A minibinder against a feather star fatty acid-binding protein

The target was a liver-like fatty acid-binding protein from Comatulida, the feather stars, or possibly one domain of it.

Target sequence: MANFSGKYVVQNKENVGAFLTAIGVGQAAQMMGGMMKQQLTIEHEGNGVSFTTVVGTFSLGTREFTLGETKDETLKHSNLEAKVNLHIEDNKLILTETPNEGLERIITKELLEDGNLRETSKIGDITAVSMLNRVAE

The starting binder had 66 residues: DLVDGLSREEFKEFLKAMKQFIEELKRKKKKLKKEGDDEELYEEVKEELEEFEKNYREYLHRYNNQ

Folding the sequences together gives this model.
Amino acid sequence: MANFSGKYVVQNKENVGAFLTAIGVGQAAQMMGGMMKQQLTIEHEGNGVSFTTVVGTFSLGTREFTLGETKDETLKHSNLEAKVNLHIEDNKLILTETPNEGLERIITKELLEDGNLRETSKIGDITAVSMLNRVAE
Amino acid sequence: DLVDGLSREEFKEFLKAMKQFIEELKRKKKKLKKEGDDEELYEEVKEELEEFEKNYREYLHRYNNQ
């Protein structure tokens, strides 16, 4: 099973604005985020995975998952109730968020041979891509 | 440029968000200085605040001259 643990910096965004708009992120928040360095720390041990997001000098908190377990969650920007599931297929870490009302979104982090992640985010007909470049601790 | 293509109202909302964030950075800087237990984070926050204040002044100037 691939191990996704690491600290990453978000770079090379394609069509991320359209995706963020579709999930309910306001334009001002998108612009503020674009001015700041986005970092992701993944801790992956056994079936436990956590994502900790830092934007600039501010932590946006940690999301914790057990691989394969579907759970209920209130989605942050839309405040929609949803089922969320995180699972692994080969070298891909796949997050599926299915709102009770609205479009499903799928965020896939593909572990590359160089240790970087290619993140693909899909909702409806929108596909966004980002690189998550691994950094040394 | 981040502000290119914004309506005047969208630009105003962006400036409000920047100002609010600057105030949050000021409070964070003050707290870190008072506690004195993380000088590396204090310096990072200080640098981030200086950068945002500079950018805010530049964007505010452009907004006022549209």

The site on the target was largely nonpolar, with Gln27, Ala28, Ala29, Met31, Met32 and Met35 in helices, Val55 and Phe58 in strands, and Met36, Gly56 and Thr57 in loops. The binder faced it with an N-terminal loop and two helices.

All structures and outcomes here were computed, not measured, with each variant judged by the predicted quality of its interface. Every variant was made from the best design so far, the incumbent, and compared with it. Swaps always refer to binder residues.

Phe52Met, in the second helix, ranked lower than the starting design. Both side chains reached the target's Met32, Met35 and Met36, so the contacts alone did not explain the drop. A rigid aromatic face may support these flexible methionines better than another flexible chain.

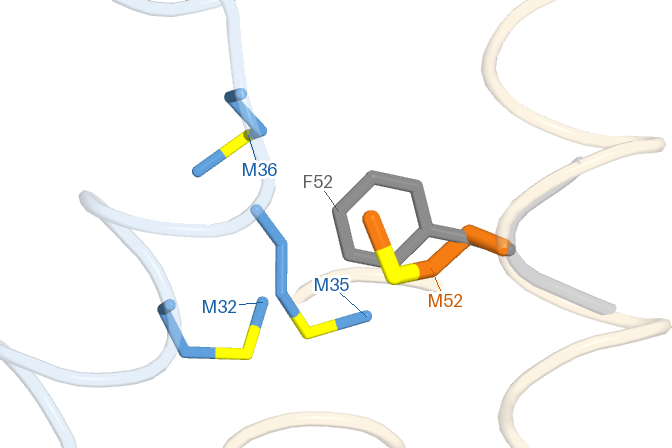
Phe52Met beside target Met32, Met35 and Met36, with the old side chain gray, the new one orange and target residues blue. Dashes in these pictures mark polar contacts in a single prediction; the text counts only contacts that most of the models share.

Glu48Asn, also in the second helix, scored far below the incumbent. The glutamate had lain against target Gly56 and Thr57, hydrogen-bonding to the threonine's backbone and side chain. With asparagine, no reliable complex was predicted; the shorter, neutral amide probably could not reproduce those bonds.

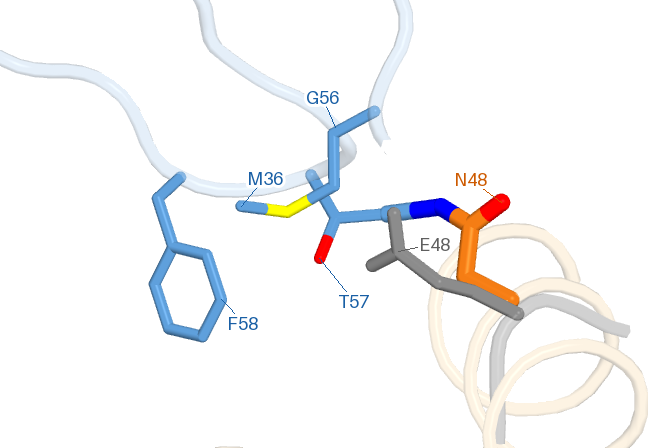
Glu48Asn near target Gly56, Thr57 and Phe58.

Glu10Tyr + Met18Val, both in the first helix, underperformed in silico. Glu10 had only grazed target Gln27, while Met18 had rested against Met32 and Met35. The variant's placement was uncertain. Valine's short reach was a plausible cause, but the two swaps could not be separated.

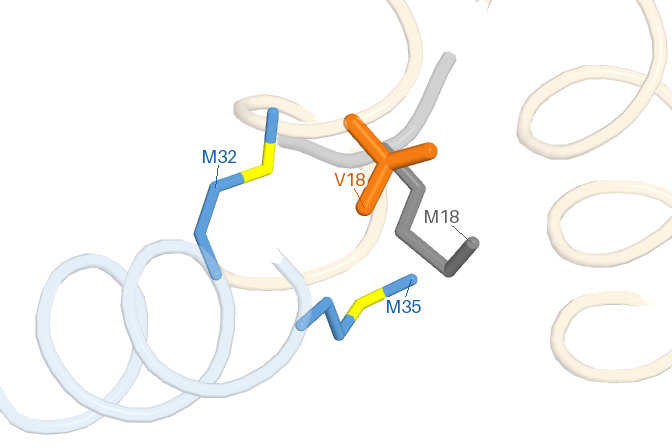
Met18Val beside target Met32 and Met35.

Glu48Asp + Phe52His was strongly disfavored by the calculation, which found no dependable binding mode. Aspartate shortened the side chain bonded to target Thr57, and histidine put a polar ring where phenylalanine had met three target methionines. Either might have done the damage.

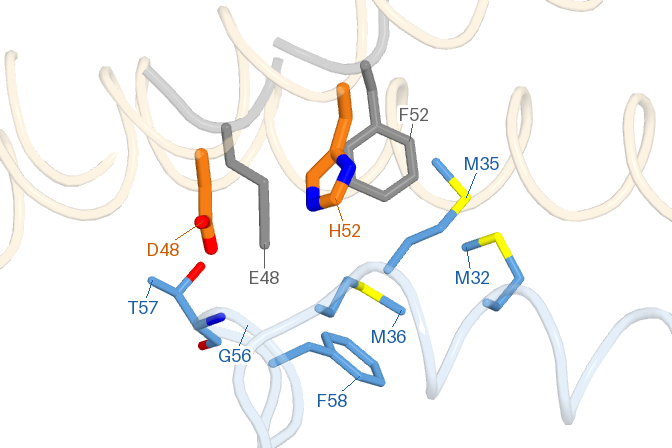
Glu48Asp + Phe52His with target Met32, Met35, Met36 and Thr57.

With Ala17Leu, computed binding went up, giving a new incumbent. From the first helix, alanine had scarcely reached target Ala28 and Met32; leucine settled against both and Ala29, apparently filling spare nonpolar space. The binder's Leu2, Glu10 and Glu13 also gained contact with target Met31, Gln27 and Ala28, respectively.

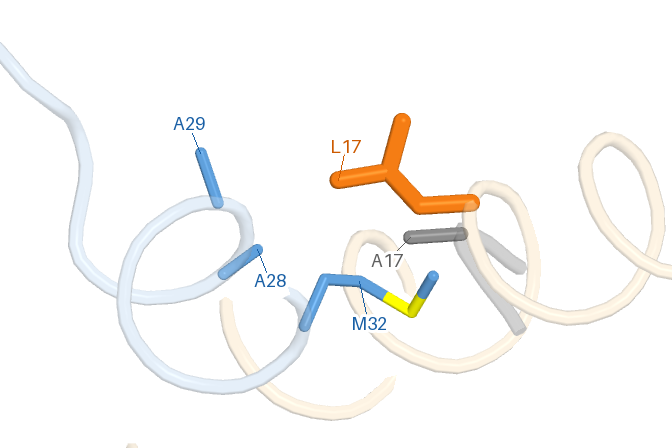
Ala17Leu beside target Ala28, Ala29 and Met32.

Phe14Trp ranked far lower. One helical turn from Leu17, the phenylalanine had nestled among target Ala28, Met31, Met32 and Met35. The tryptophan variant could not be placed with confidence, suggesting that this enclosed position had no room for a double ring.

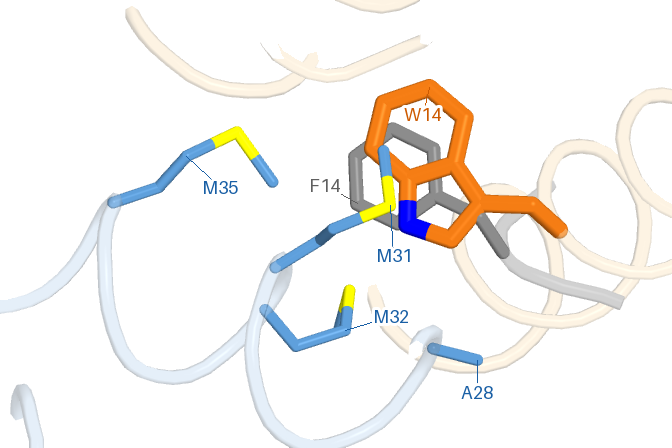
Phe14Trp among target Ala28, Met31, Met32 and Met35.

Glu51Tyr outperformed the incumbent in silico and replaced it. The glutamate, in the second helix, had made no lasting contact with the target, whereas tyrosine leaned against Met35. Aromatic rings pair well with methionine sulfur, which may have outweighed a lost contact between binder Glu24 and target Phe58.

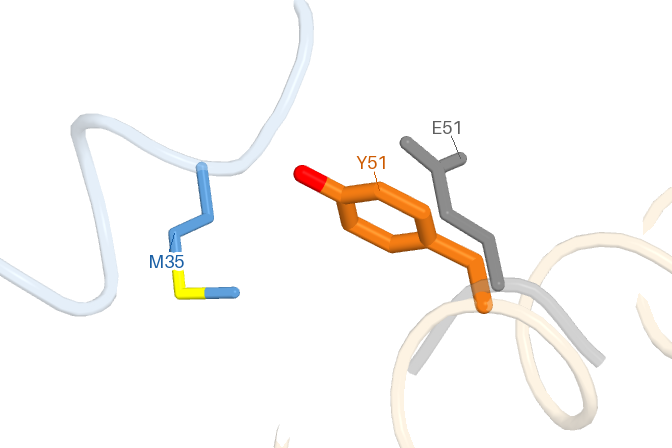
Glu51Tyr beside target Met35.

Leu41His scored level with the incumbent and was not kept. Both residues merely brushed target Thr57, so this second-helix position seemed too peripheral for its polarity to matter.

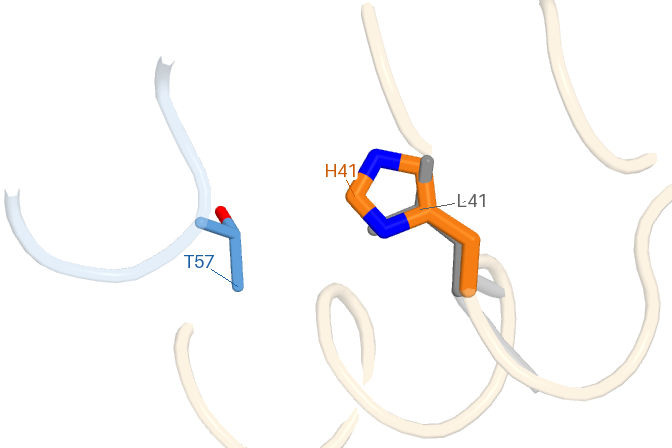
Leu41His near target Thr57.

Glu48Ile sent computed binding sharply down and left the complex poorly defined. Isoleucine's branched hydrocarbon side chain could make neither of glutamate's hydrogen bonds to target Thr57, the likely reason.

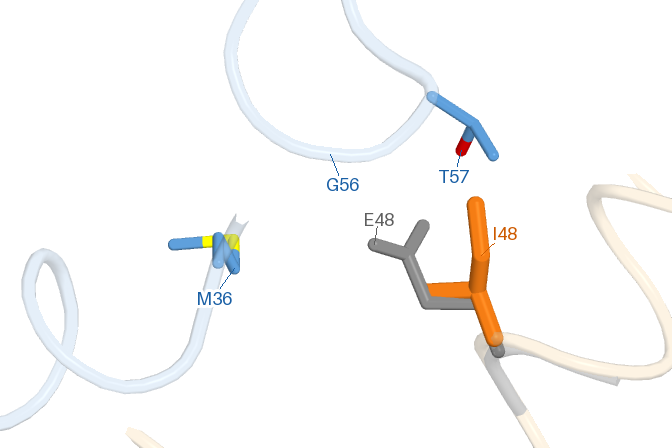
Glu48Ile, overlaid on the incumbent's pose, near target Met36, Gly56 and Thr57.

Glu48Met likewise ranked far lower, with no trustworthy placement. Methionine offers roughly glutamate's reach without its carboxylate. Taken with the other swaps here, this implied that target Thr57 called for both length and a strong hydrogen-bond acceptor.

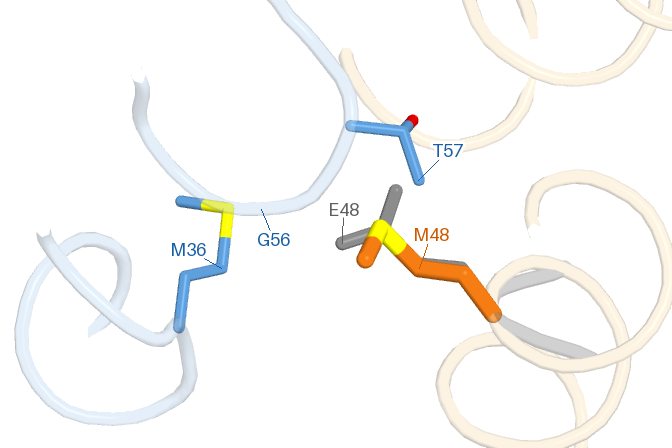
Glu48Met, overlaid on the incumbent's pose, near target Met36, Gly56 and Thr57.

Val3Thr left computed binding essentially unchanged, and the incumbent stayed. These similarly shaped residues both just skimmed target Met31 from the N-terminal loop.

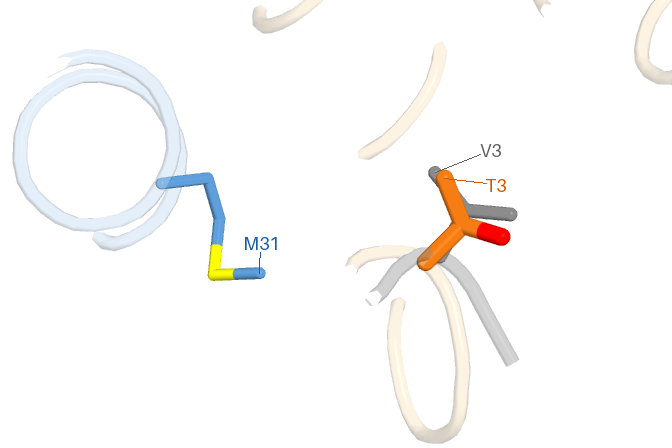
Val3Thr near target Met31.

Leu2Phe + Glu10Gln was disfavored by the calculation. Phenylalanine kept leucine's contact with target Met31, but glutamine drew back from Gln27, and binder Phe14 lost touch with Ala28. The bulkier loop residue or the lost charge may have shifted the first helix; neither was tested alone.

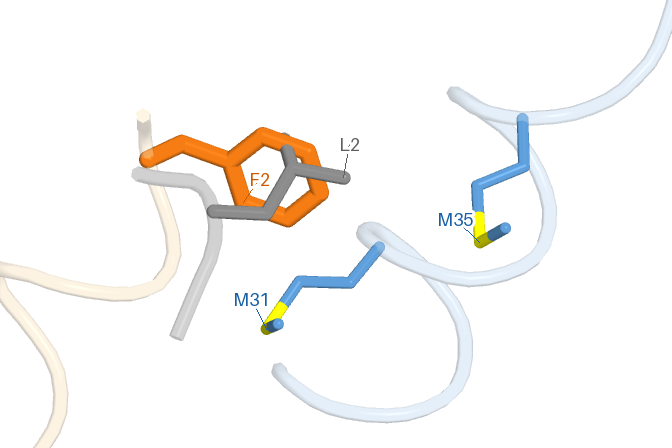
Leu2Phe beside target Met31 and Met35.

Val45Tyr fell far below the incumbent in rank. Valine had sat against target Thr57, one turn from binder Glu48. The prediction no longer settled on a convincing complex, perhaps because the large ring crowded the hydrogen-bonded loop.

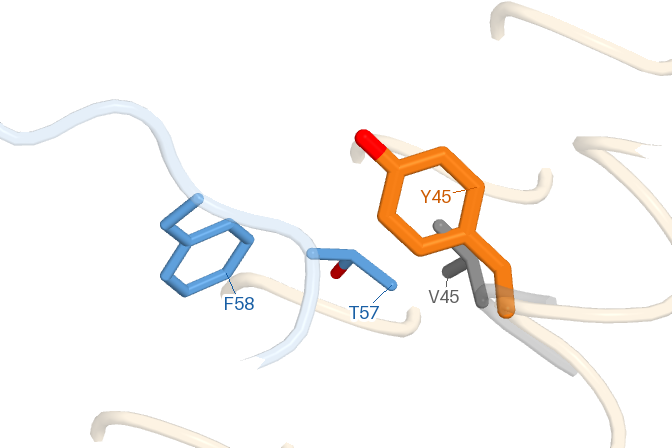
Val45Tyr near target Thr57 and Phe58.

Leu17Tyr ranked about even, so leucine remained. Tyrosine covered the same target residues, Ala28, Ala29 and Met32. Binder Glu24 regained target Phe58, while Glu10 lost Gln27, and Glu13 and Phe14 lost Ala28. Extra bulk apparently redistributed contact without net benefit.

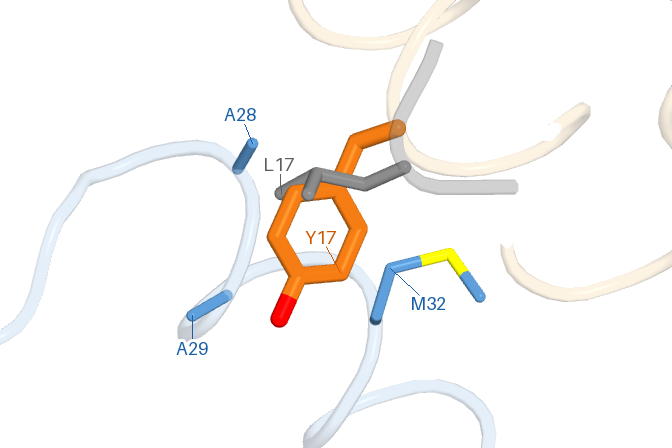
Leu17Tyr beside target Ala28, Ala29 and Met32.

Met18Ile scored below the incumbent. Methionine had spanned target Met32 and Met35; isoleucine reached only Met35, and binder Leu17 lost Met32 too. As the earlier valine variant had hinted, a short, branched chain seemed ill suited here.

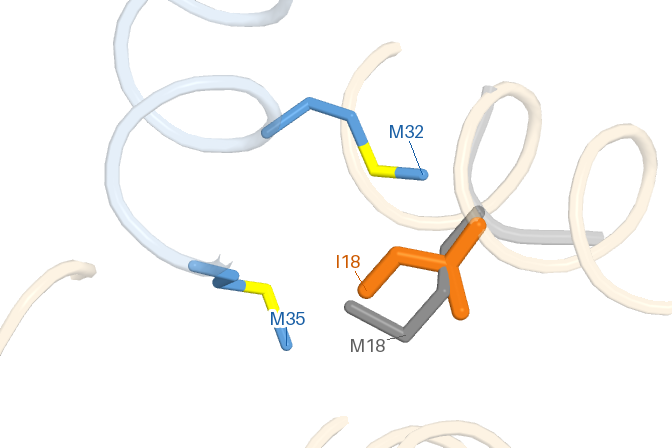
Met18Ile beside target Met32 and Met35.

Leu6Thr + Glu10Asp was favored by the calculation and became the incumbent. Threonine, in the N-terminal loop, still met target Met31, aspartate still met Gln27, and binder Phe11 newly reached Met31. Smaller side chains may have let this end sit closer, though neither swap could be credited individually.

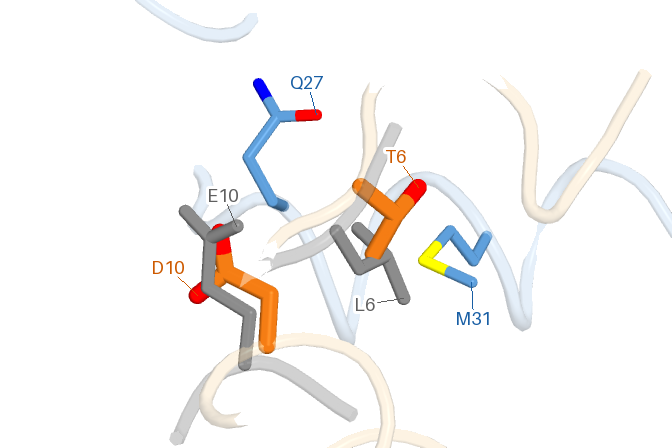
Leu6Thr + Glu10Asp beside target Gln27 and Met31.

Glu24Ser made no real difference to the ranking and was dropped. In this incumbent, the first-helix glutamate lay against target Phe58, which serine hardly reached. That contact had come and gone between variants and apparently contributed little.

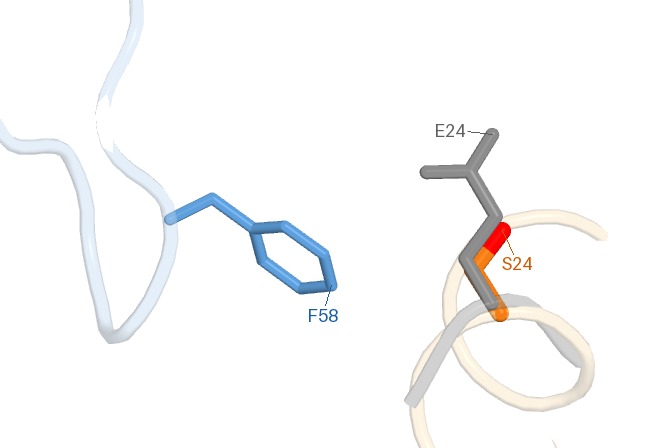
Glu24Ser near target Phe58.

Val3Thr + Phe21Tyr ranked higher and was carried forward. Threonine lightly touched target Met31, where valine by now had no persistent contact, and binder Phe11 lost Met31. Tyrosine, in the first helix, kept phenylalanine's partners, target Met32, Met36 and Phe58. Because Val3Thr alone had been neutral in an earlier incumbent, tyrosine was the likelier contributor, although the contacts showed no clear role for its hydroxyl.

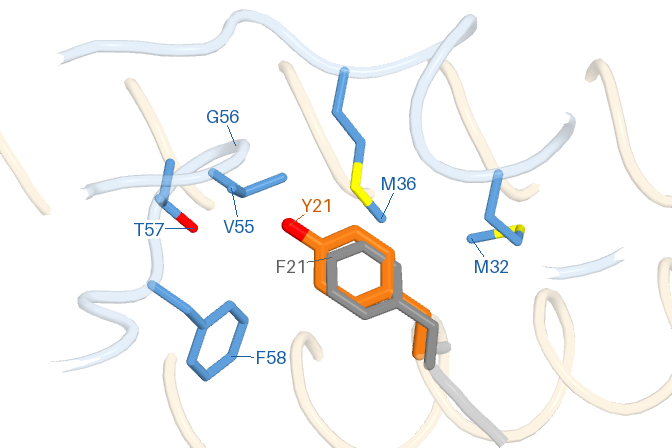
Phe21Tyr among target Met32, Met36, Val55, Gly56, Thr57 and Phe58.

That variant was the best overall. Carrying Val3Thr + Leu6Thr + Glu10Asp + Ala17Leu + Phe21Tyr + Glu51Tyr, it ranked far above the starting design, and its interface was predicted with confidence.

Final sequence: DLTDGTSREDFKEFLKLMKQYIEELKRKKKKLKKEGDDEELYEEVKEELEYFEKNYREYLHRYNNQ

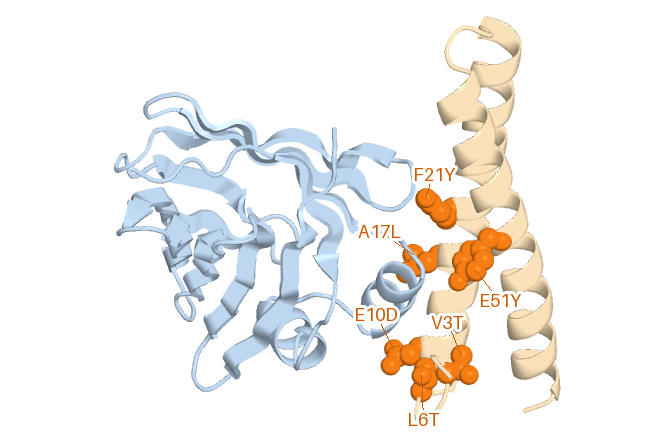
The final complex, with the target pale blue, the binder pale orange and side chains that differ from the start as orange spheres.

For this target, the predictions favored a close-fitting nonpolar surface over its methionines. On the binder, that meant phenylalanine at 14 and 52, unbranched methionine at 18, leucine or tyrosine at 17 over the target's two alanines, and tyrosine at 51 against Met35. Tyrosine at 21 was probably preferable too, while threonine at 6 and aspartate at 10 were favored as a pair.

At the target's Thr57 loop, the predictions favored glutamate at binder position 48, with compact valine at 45. Binder Lys28, which also hydrogen-bonded to the Thr57 backbone, and Leu25, against target Phe58, were never varied. Positions 3, 24 and 41 tolerated the swaps tried. The changes to avoid, by the calculation, were shortening Glu48 or removing its carboxylate, forcing larger rings into 14 or 45, putting a short, branched chain at 18, and giving up the phenyl ring at 52.